# Nanobody variants against the ribosome hibernation protein YhbH

The target is YhbH from Bacteroidota: MKMNFTENYKGIKIDVQSVNIEINAAVQEEIRSSIDKLSKFTQNINAVDVYFKTEGSGGNAASVVGMRVGIPGPDVFAEEKGEHWIPLLKEVVDKLVRQLKKAK

The starting nanobody is: EVQLVESGGGLVKPGGSLRLSCAASGFTISEYRMAWFRQAPGKEREFVSAISPSGYTRYARSVKGRFTISRDNAKNSLYLQMNSLRAEDTAVYYCAASEFFFPGEKPSEYDYWGQGTLVTVSS

Co-folded model of the target and the binder:
């Protein structure tokens, strides 16, 4: 079941989509915290897209989190696969921070 | 059944303006990433503009500053305001929708299409 969450956070347009995964208050707050962290490394975030999905089945199922950040010029994007949503989101953000530092 | 129906195409002189409309049925456009594409004779279908569910707009470099994408959720309709039209804007314009979170500018990333409306920019 596809679930959507949208928000305008500090002028940044957030689009979140998940399949069979609840986008609860804790996940929403972690996304906002992630944007605050990314904002320390760039001042021109216009949009953030986030997705949460599961790949595989049975004992090989894995959680996947991806994030695309809209800035002037090309978007930056990162994805991680693992077991738990919030740690995965934090890993994705760390990857994005590294990309933003290199693009300075 | 999902349907997208474009209208508003026609003949216009260079420098002129035209407003395209796309009426959607079978889904709520504010829950999808909506886009305009165009295809000139003998060329591949190319990205023009998109609007996300949260309202974020993107534009191809060739149209940025001249074209404006918008939607009216009460009418379940998508629009493209085209100003300062040029001969190279001549094409069939298509309305499209994607269920994917990260559709780029490739037509293969969009799931639903209208039949198109012709825009001709000519003296």
């Amino acid at each position: 079941m596809k679930m959507n969450f949208t928000e305008n956070y500090k002028g940044i347009k957030i689009d979140v989509q998940s399949v069979n995964i609840e986008i609860n208050a804790a996940v929403q707050e972690e996304i906002r915290s992630s944007i605050d962290k990314l904002s320390k490394f760039t001042q021109n975030i216009n949009a953030v897209d986030v997705y949460f999905k599961t790949e595989g089945s049975g004992g090989n199922a894995a959680s996947v989190v991806g994030m695309r950040v809209g800035i002037p010029g090309p978007d930056v994007f990162a994805e991680e696969k693992g077991e738990h949503w919030i740690p995965l989101l934090k890993e994705v953000v760390d990857k994005l921070v590294r990309q933003l530092k290199k693009a300075k | 059944e999902v349907q997208l129906v474009e209208s508003g195409g026609g003949l216009v002189k260079p420098g002129g303006s035209l407003r395209l409309s796309c009426a959607a049925s079978g889904f709520t456009i504010s829950e999808y990433r909506m886009a305009w594409f165009r295809q000139a004779p003998g060329k591949e279908r190319e990205f023009v503009s998109a609007i996300s569910p949260s309202g974020y707009t993107r534009y191809a470099r060739s149209v940025k500053g001249r074209f404006t994408i918008s939607r009216d959720n009460a009418k379940n309709s998508l629009y493209l305001q085209m100003n300062s039209l040029r001969a190279e804007d001549t094409a069939v314009y298509y309305c499209a929708a994607s269920e994917f979170f990260f559709p780029g500018e490739k037509p293969s990333e969009y799931d639903y299409w209208g039949q198109g409306t012709l825009v001709t920019v000519s003296s």

The site lies mostly on the target's β-strands, where two acids, Asp15 and Asp49, sit among residues such as Thr6, Lys13, Gln17 and Tyr51. The nanobody meets this surface with Arg33 from CDR1, with Ser52, Ser54, Tyr56 and Arg58 from CDR2, and with Phe101 and Phe102 from CDR3. Numbering runs sequentially along each chain and follows no antibody scheme.

All structures and binding changes here come from computation, not from experiments. Each design makes one swap in the incumbent, the best nanobody so far, and is compared with it.

## 1. Ser52Gly

The binder's Ser52 hydrogen-bonds to target Asp15. With glycine in its place, the modelled interface deteriorates. The variant cannot be placed reliably on the target, but losing the hydroxyl that engages the acid is a likely cause.

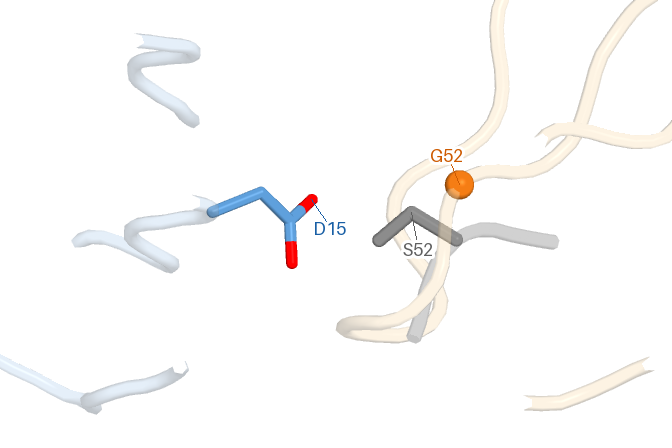
Ser52Gly beside target Asp15, with the old side chain in gray, the new residue in orange and the target in blue. Throughout, dashed lines are the polar contacts of just the one model drawn; the description keeps to bonds found in a majority of the models.

## 2. Arg33Asn

In CDR1, Arg33 forms a salt bridge with target Asp49 while lying near the like charge of target Arg68. Asparagine here makes a poorer predicted binder, with an uncertain pose. Any relief from repulsion seems not to repay the loss of arginine's reach and charge.

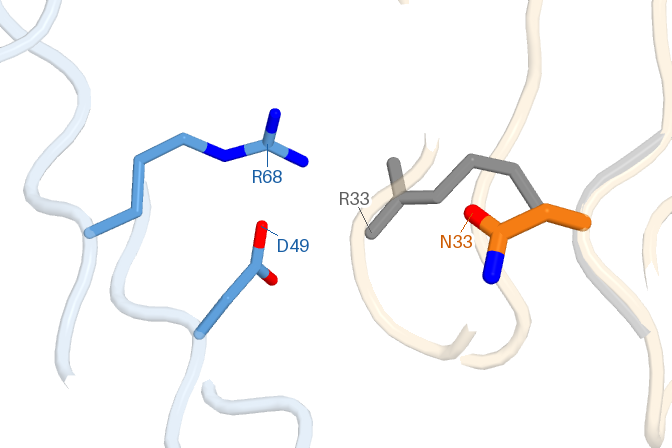
Arg33Asn laid onto the incumbent's pose, with target Asp49 and Arg68.

## 3. Pro53Lys

Pro53 of CDR2 only grazes target Thr6 and Asp15. When it becomes lysine, the modelled interaction gets much weaker, and no clear binding mode emerges. Such light contact hardly explains this, so proline may matter for shaping the loop between the two serines.

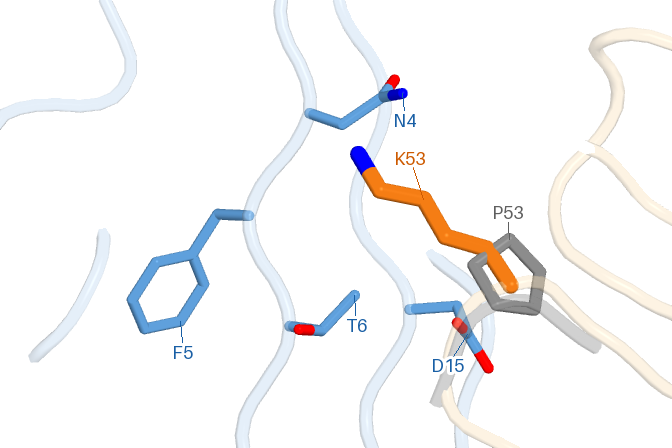
Pro53Lys laid onto the incumbent's pose, near target Asn4, Phe5, Thr6 and Asp15.

## 4. Tyr56Arg

This swap puts arginine where the binder's Tyr56 rests against target Lys13, Asn46 and Ala47. The design is a far poorer predicted binder. Its contacts are unresolved, but it gives up a flat ring and would bring positive charge toward Lys13, both plausible costs.

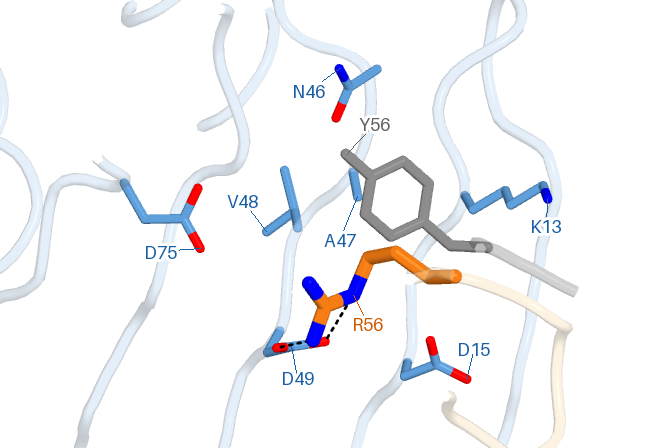
Tyr56Arg among target residues including Lys13, Asn46 and Ala47.

## 5. Phe101Thr

In CDR3, Phe101 lies against target Val16 and Gln17. The modelled interface deteriorates sharply with threonine, leaving the nanobody's position in doubt. A small, branched side chain probably cannot cover the stretch of strand that the ring does.

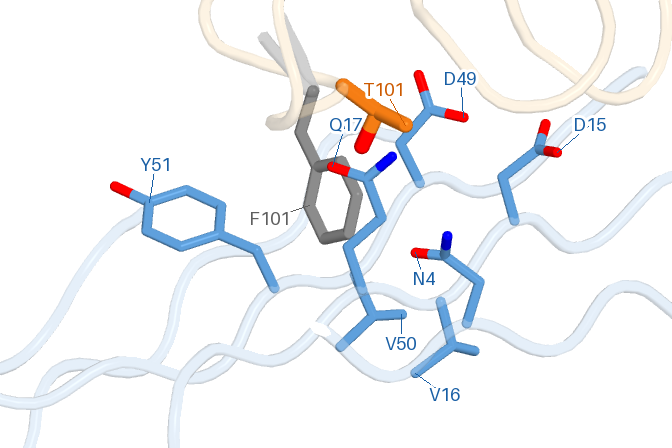
Phe101Thr with target Val16, Gln17 and their neighbours.

## 6. Pro53Gly

Glycine replaces the binder's Pro53, at the fringe of target Thr6 and Asp15. The result is a much poorer predicted binder with no dependable pose. Since a long side chain and none at all fare alike, the likely common loss is proline's restraint on the backbone.

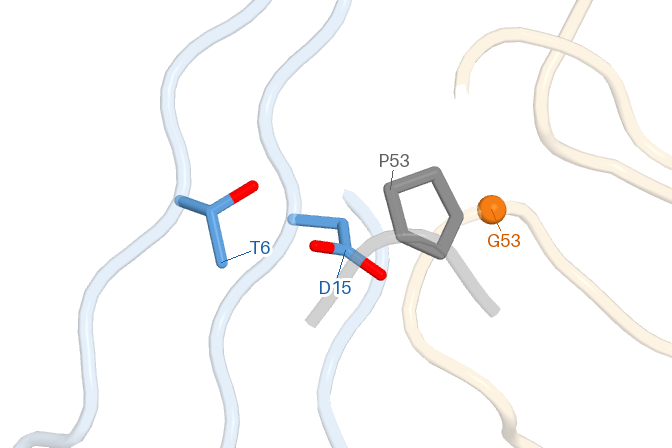
Pro53Gly next to target Thr6 and Asp15.

## 7. Ser52Lys

Ser52, a hydrogen-bond partner of target Asp15, becomes a positively charged lysine. The modelled interaction gets far weaker, and the complex is poorly defined. Lysine could in principle pair with the acid, but this result and the glycine one suggest that the position needs a short polar group.

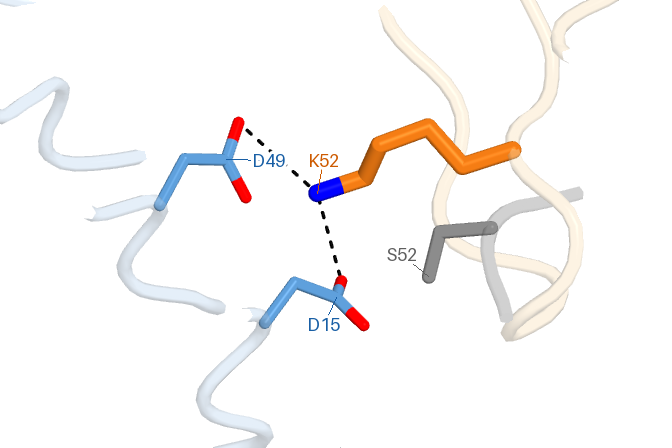
Ser52Lys with target Asp15 and Asp49.

## 8. Ser54Asp

The binder's Ser54 touches target Thr6 and Lys13 and makes both side-chain and backbone hydrogen bonds with Asp15. On swapping in aspartate, the modelled interface deteriorates badly. There is no trustworthy pose to inspect, though a carboxylate so close to Asp15 would be expected to repel it.

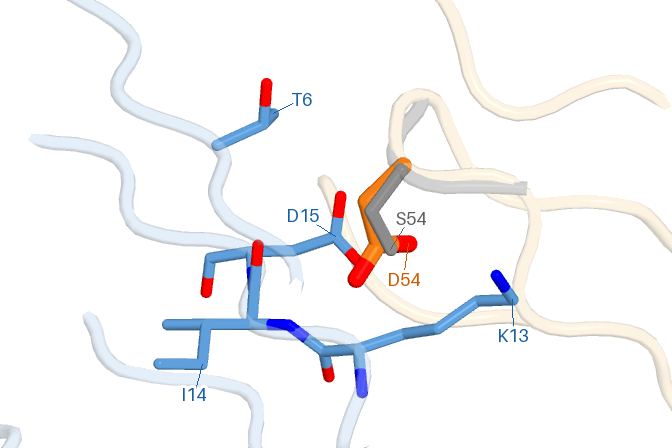
Ser54Asp laid onto the incumbent's pose, with target Thr6, Lys13, Ile14 and Asp15.

## 9. Arg33Tyr

Tyrosine takes the place of the binder's Arg33, which pairs with target Asp49 near Arg68. This is a far poorer predicted binder, and its placement is uncertain. Neither a small amide nor a large ring stands in for arginine, perhaps because charge or flexibility matters here. The starting nanobody remains the incumbent.

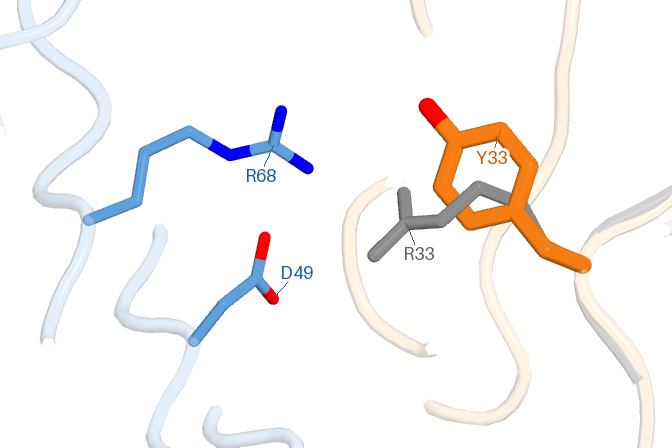
Arg33Tyr laid onto the incumbent's pose, beside target Asp49 and Arg68.

## 10. Phe101Trp

The binder's Phe101, resting on target Val16 and Gln17, becomes tryptophan. The modelled interface improves, and this design becomes the incumbent.

Trp101 keeps both contacts, extends to target Asn4, Phe5, Thr6 and Asp15, and adds a backbone hydrogen bond with Gln17. Nearby, the binder's Phe100 now meets target Tyr51, and Phe102 gains target Asp15 while leaving Arg68. The binder's Ser54 loses its packing against target Lys13, and Arg33 its salt bridge to Asp49, so that bridge appears dispensable in this setting. Broader coverage of the strands probably outweighs these losses, which fits the order of threonine, phenylalanine and tryptophan.

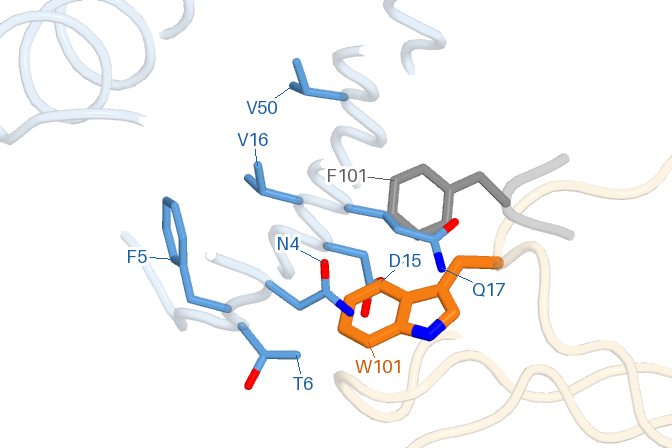
Phe101Trp with target Asn4, Phe5, Thr6, Asp15, Val16, Gln17 and Val50.

## 11. Glu105Pro

Glu105 in CDR3 has no lasting contact with the target. With proline there, the modelled interaction gets stronger, and the incumbent now carries both Trp101 and Pro105. Proline makes no steady contact either, so contacts do not explain the gain. It may stiffen the loop, or removing a negative charge may help.

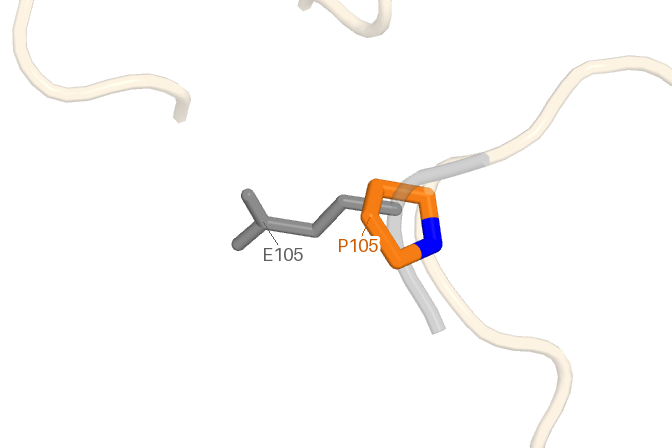
Glu105Pro, with no target residue close enough to be drawn.

## 12. Glu31Tyr

Tyrosine replaces Glu31, a CDR1 residue with no consistent partner on the target. The design is a much poorer predicted binder and is set aside. Tyr31 finds no steady partner either. Elsewhere, the binder's Gly55 gains a backbone hydrogen bond to target Lys13, and its Glu99 a salt bridge to target Lys2, so the contacts leave the decline unexplained.

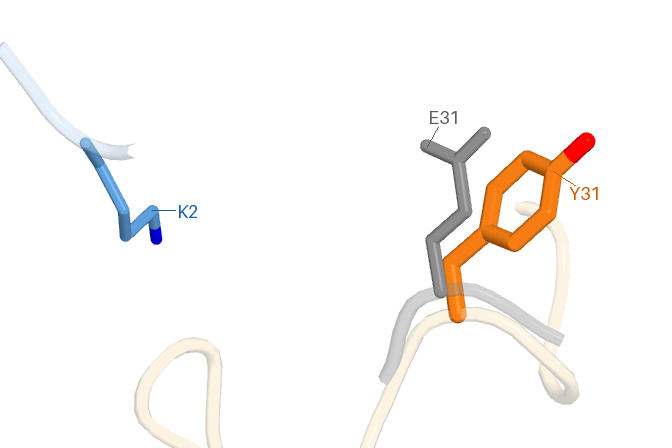
Glu31Tyr with target Lys2.

## 13. Arg58Lys

In the incumbent, Arg58 forms salt bridges with both target Asp49 and Asp75. With lysine, the modelled interface deteriorates steeply and no reliable pose remains. Positive charge alone is apparently not enough, and arginine's broad guanidinium group may be needed to span the two acids.

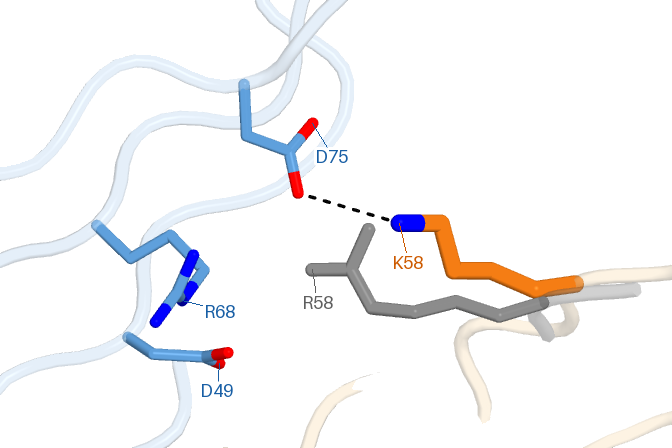
Arg58Lys with target Asp49, Arg68 and Asp75.

## 14. Arg58Tyr

The same binder arginine, paired with target Asp49 and Asp75, now becomes tyrosine. The modelled interaction gets much weaker, and its geometry is unclear. A neutral ring cannot form either salt bridge, so together with lysine it suggests that both arginine's charge and its shape count.

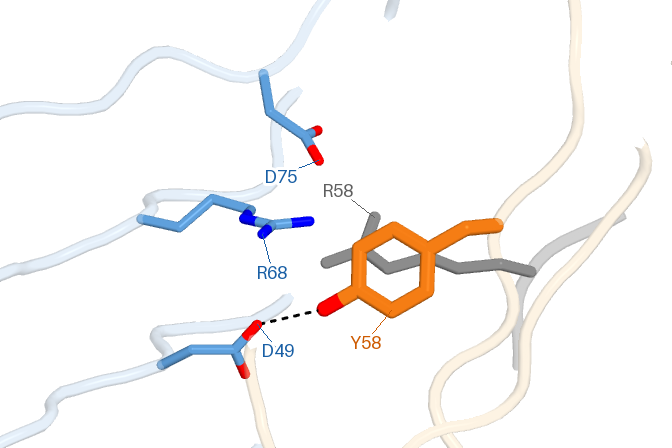
Arg58Tyr near target Asp49, Arg68 and Asp75.

## 15. Trp101His

The incumbent's Trp101 covers target Asn4, Thr6, Asp15, Val16 and Gln17, with a backbone hydrogen bond to the last. Histidine yields a far poorer predicted binder that cannot be positioned with confidence. Its ring is smaller and more polar, which supports the idea that this position rewards a large, mostly nonpolar surface.

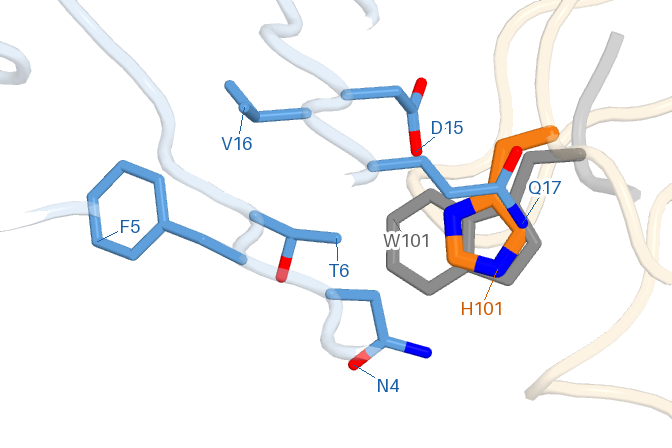
Trp101His with target Asn4, Phe5, Thr6, Asp15, Val16 and Gln17.

## 16. Phe100Trp

Phe100 of CDR3 sits against target Val19 and Tyr51. When tryptophan replaces it, the modelled interface improves, and the swap joins Trp101 and Pro105 in the incumbent.

Trp100 keeps Tyr51 and trades Val19 for Gln17, which the binder's Phe102 now touches too. The larger ring may help the three consecutive aromatics fit more closely around that target glutamine.

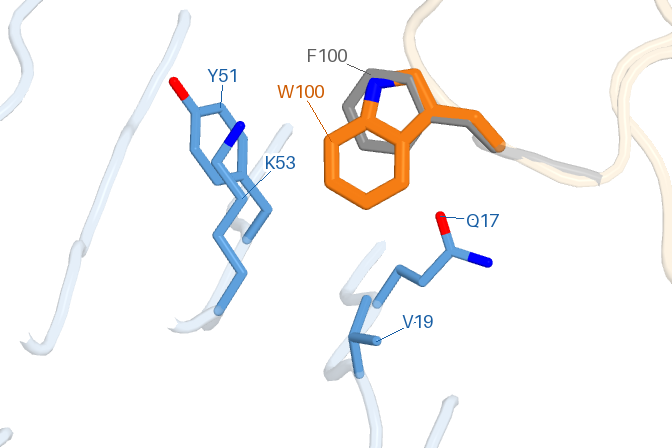
Phe100Trp with target Gln17, Val19, Tyr51 and Lys53.

## 17. Tyr56Glu

Glutamate is swapped in for the binder's Tyr56, which leans on target Lys13, Asn46 and Ala47. The modelled interaction gets far weaker, with no settled arrangement of the chains. An acid might have paired with Lys13, but both charges fare badly here, which points to the ring's packing as what matters.

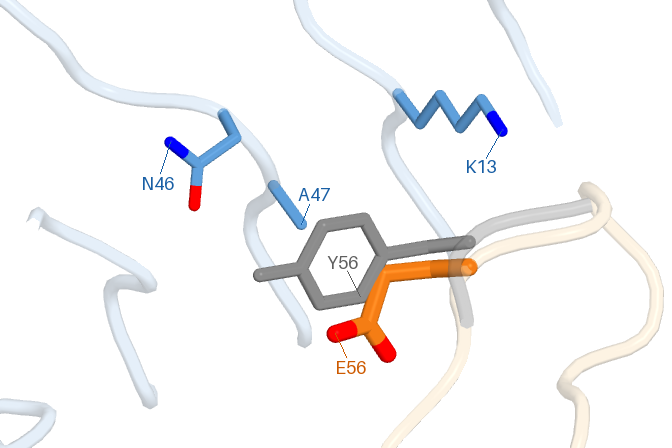
Tyr56Glu with target Lys13, Asn46 and Ala47.

## 18. Phe102Leu

The binder's Phe102 contacts target Asp15, Gln17, Asp49, Val50 and Tyr51. With leucine, the design is a much poorer predicted binder, and the incumbent stands. Leu102 keeps Asp49 and Tyr51 and picks up Arg68, but loses Asp15, Gln17 and Val50. The flat ring seems to span the two strands in a way that leucine cannot.

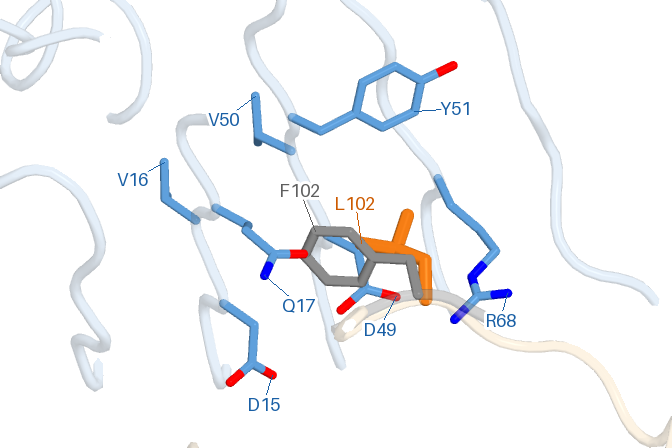
Phe102Leu amid target residues including Asp15, Gln17, Asp49, Tyr51 and Arg68.

## What YhbH wants from a binder

The best design overall is design 16, which combines Phe100Trp, Phe101Trp and Glu105Pro and is a far better predicted binder than the start.

Its sequence is: EVQLVESGGGLVKPGGSLRLSCAASGFTISEYRMAWFRQAPGKEREFVSAISPSGYTRYARSVKGRFTISRDNAKNSLYLQMNSLRAEDTAVYYCAASEWWFPGPKPSEYDYWGQGTLVTVSS

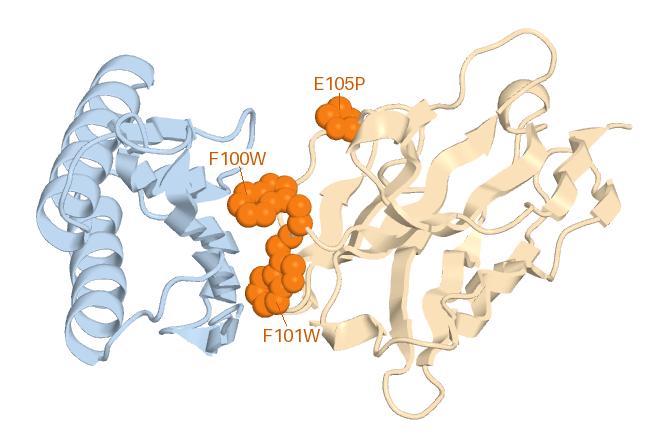
The final complex, with the target in pale blue, the binder in pale orange and the side chains that differ from the start as orange spheres.

The predictions favor large aromatics in CDR3. Trp100, Trp101 and Phe102 all meet target Gln17, and between them they cover the surface from Asn4 across Asp15 to Tyr51. Beside them, the binder's Glu99, never itself varied, pairs with target Lys2 and makes a backbone hydrogen bond with Gln17.

In CDR2 they favor a precise fit: small hydroxyls at 52 and 54 for target Asp15, tyrosine at 56 against target Lys13, Asn46 and Ala47, and arginine at 58 for target Asp49 and Asp75. Binder residues with little or no steady contact in the final complex also count, with proline preferred at 53 and 105, glutamate at 31 and arginine at 33.

The predictions argue against shrinking the aromatics at 101 and 102, putting a charge at 52, 54 or 56, or replacing Pro53. Even swaps that look conservative, such as Arg58Lys and Phe102Leu, carry a large predicted cost on this surface.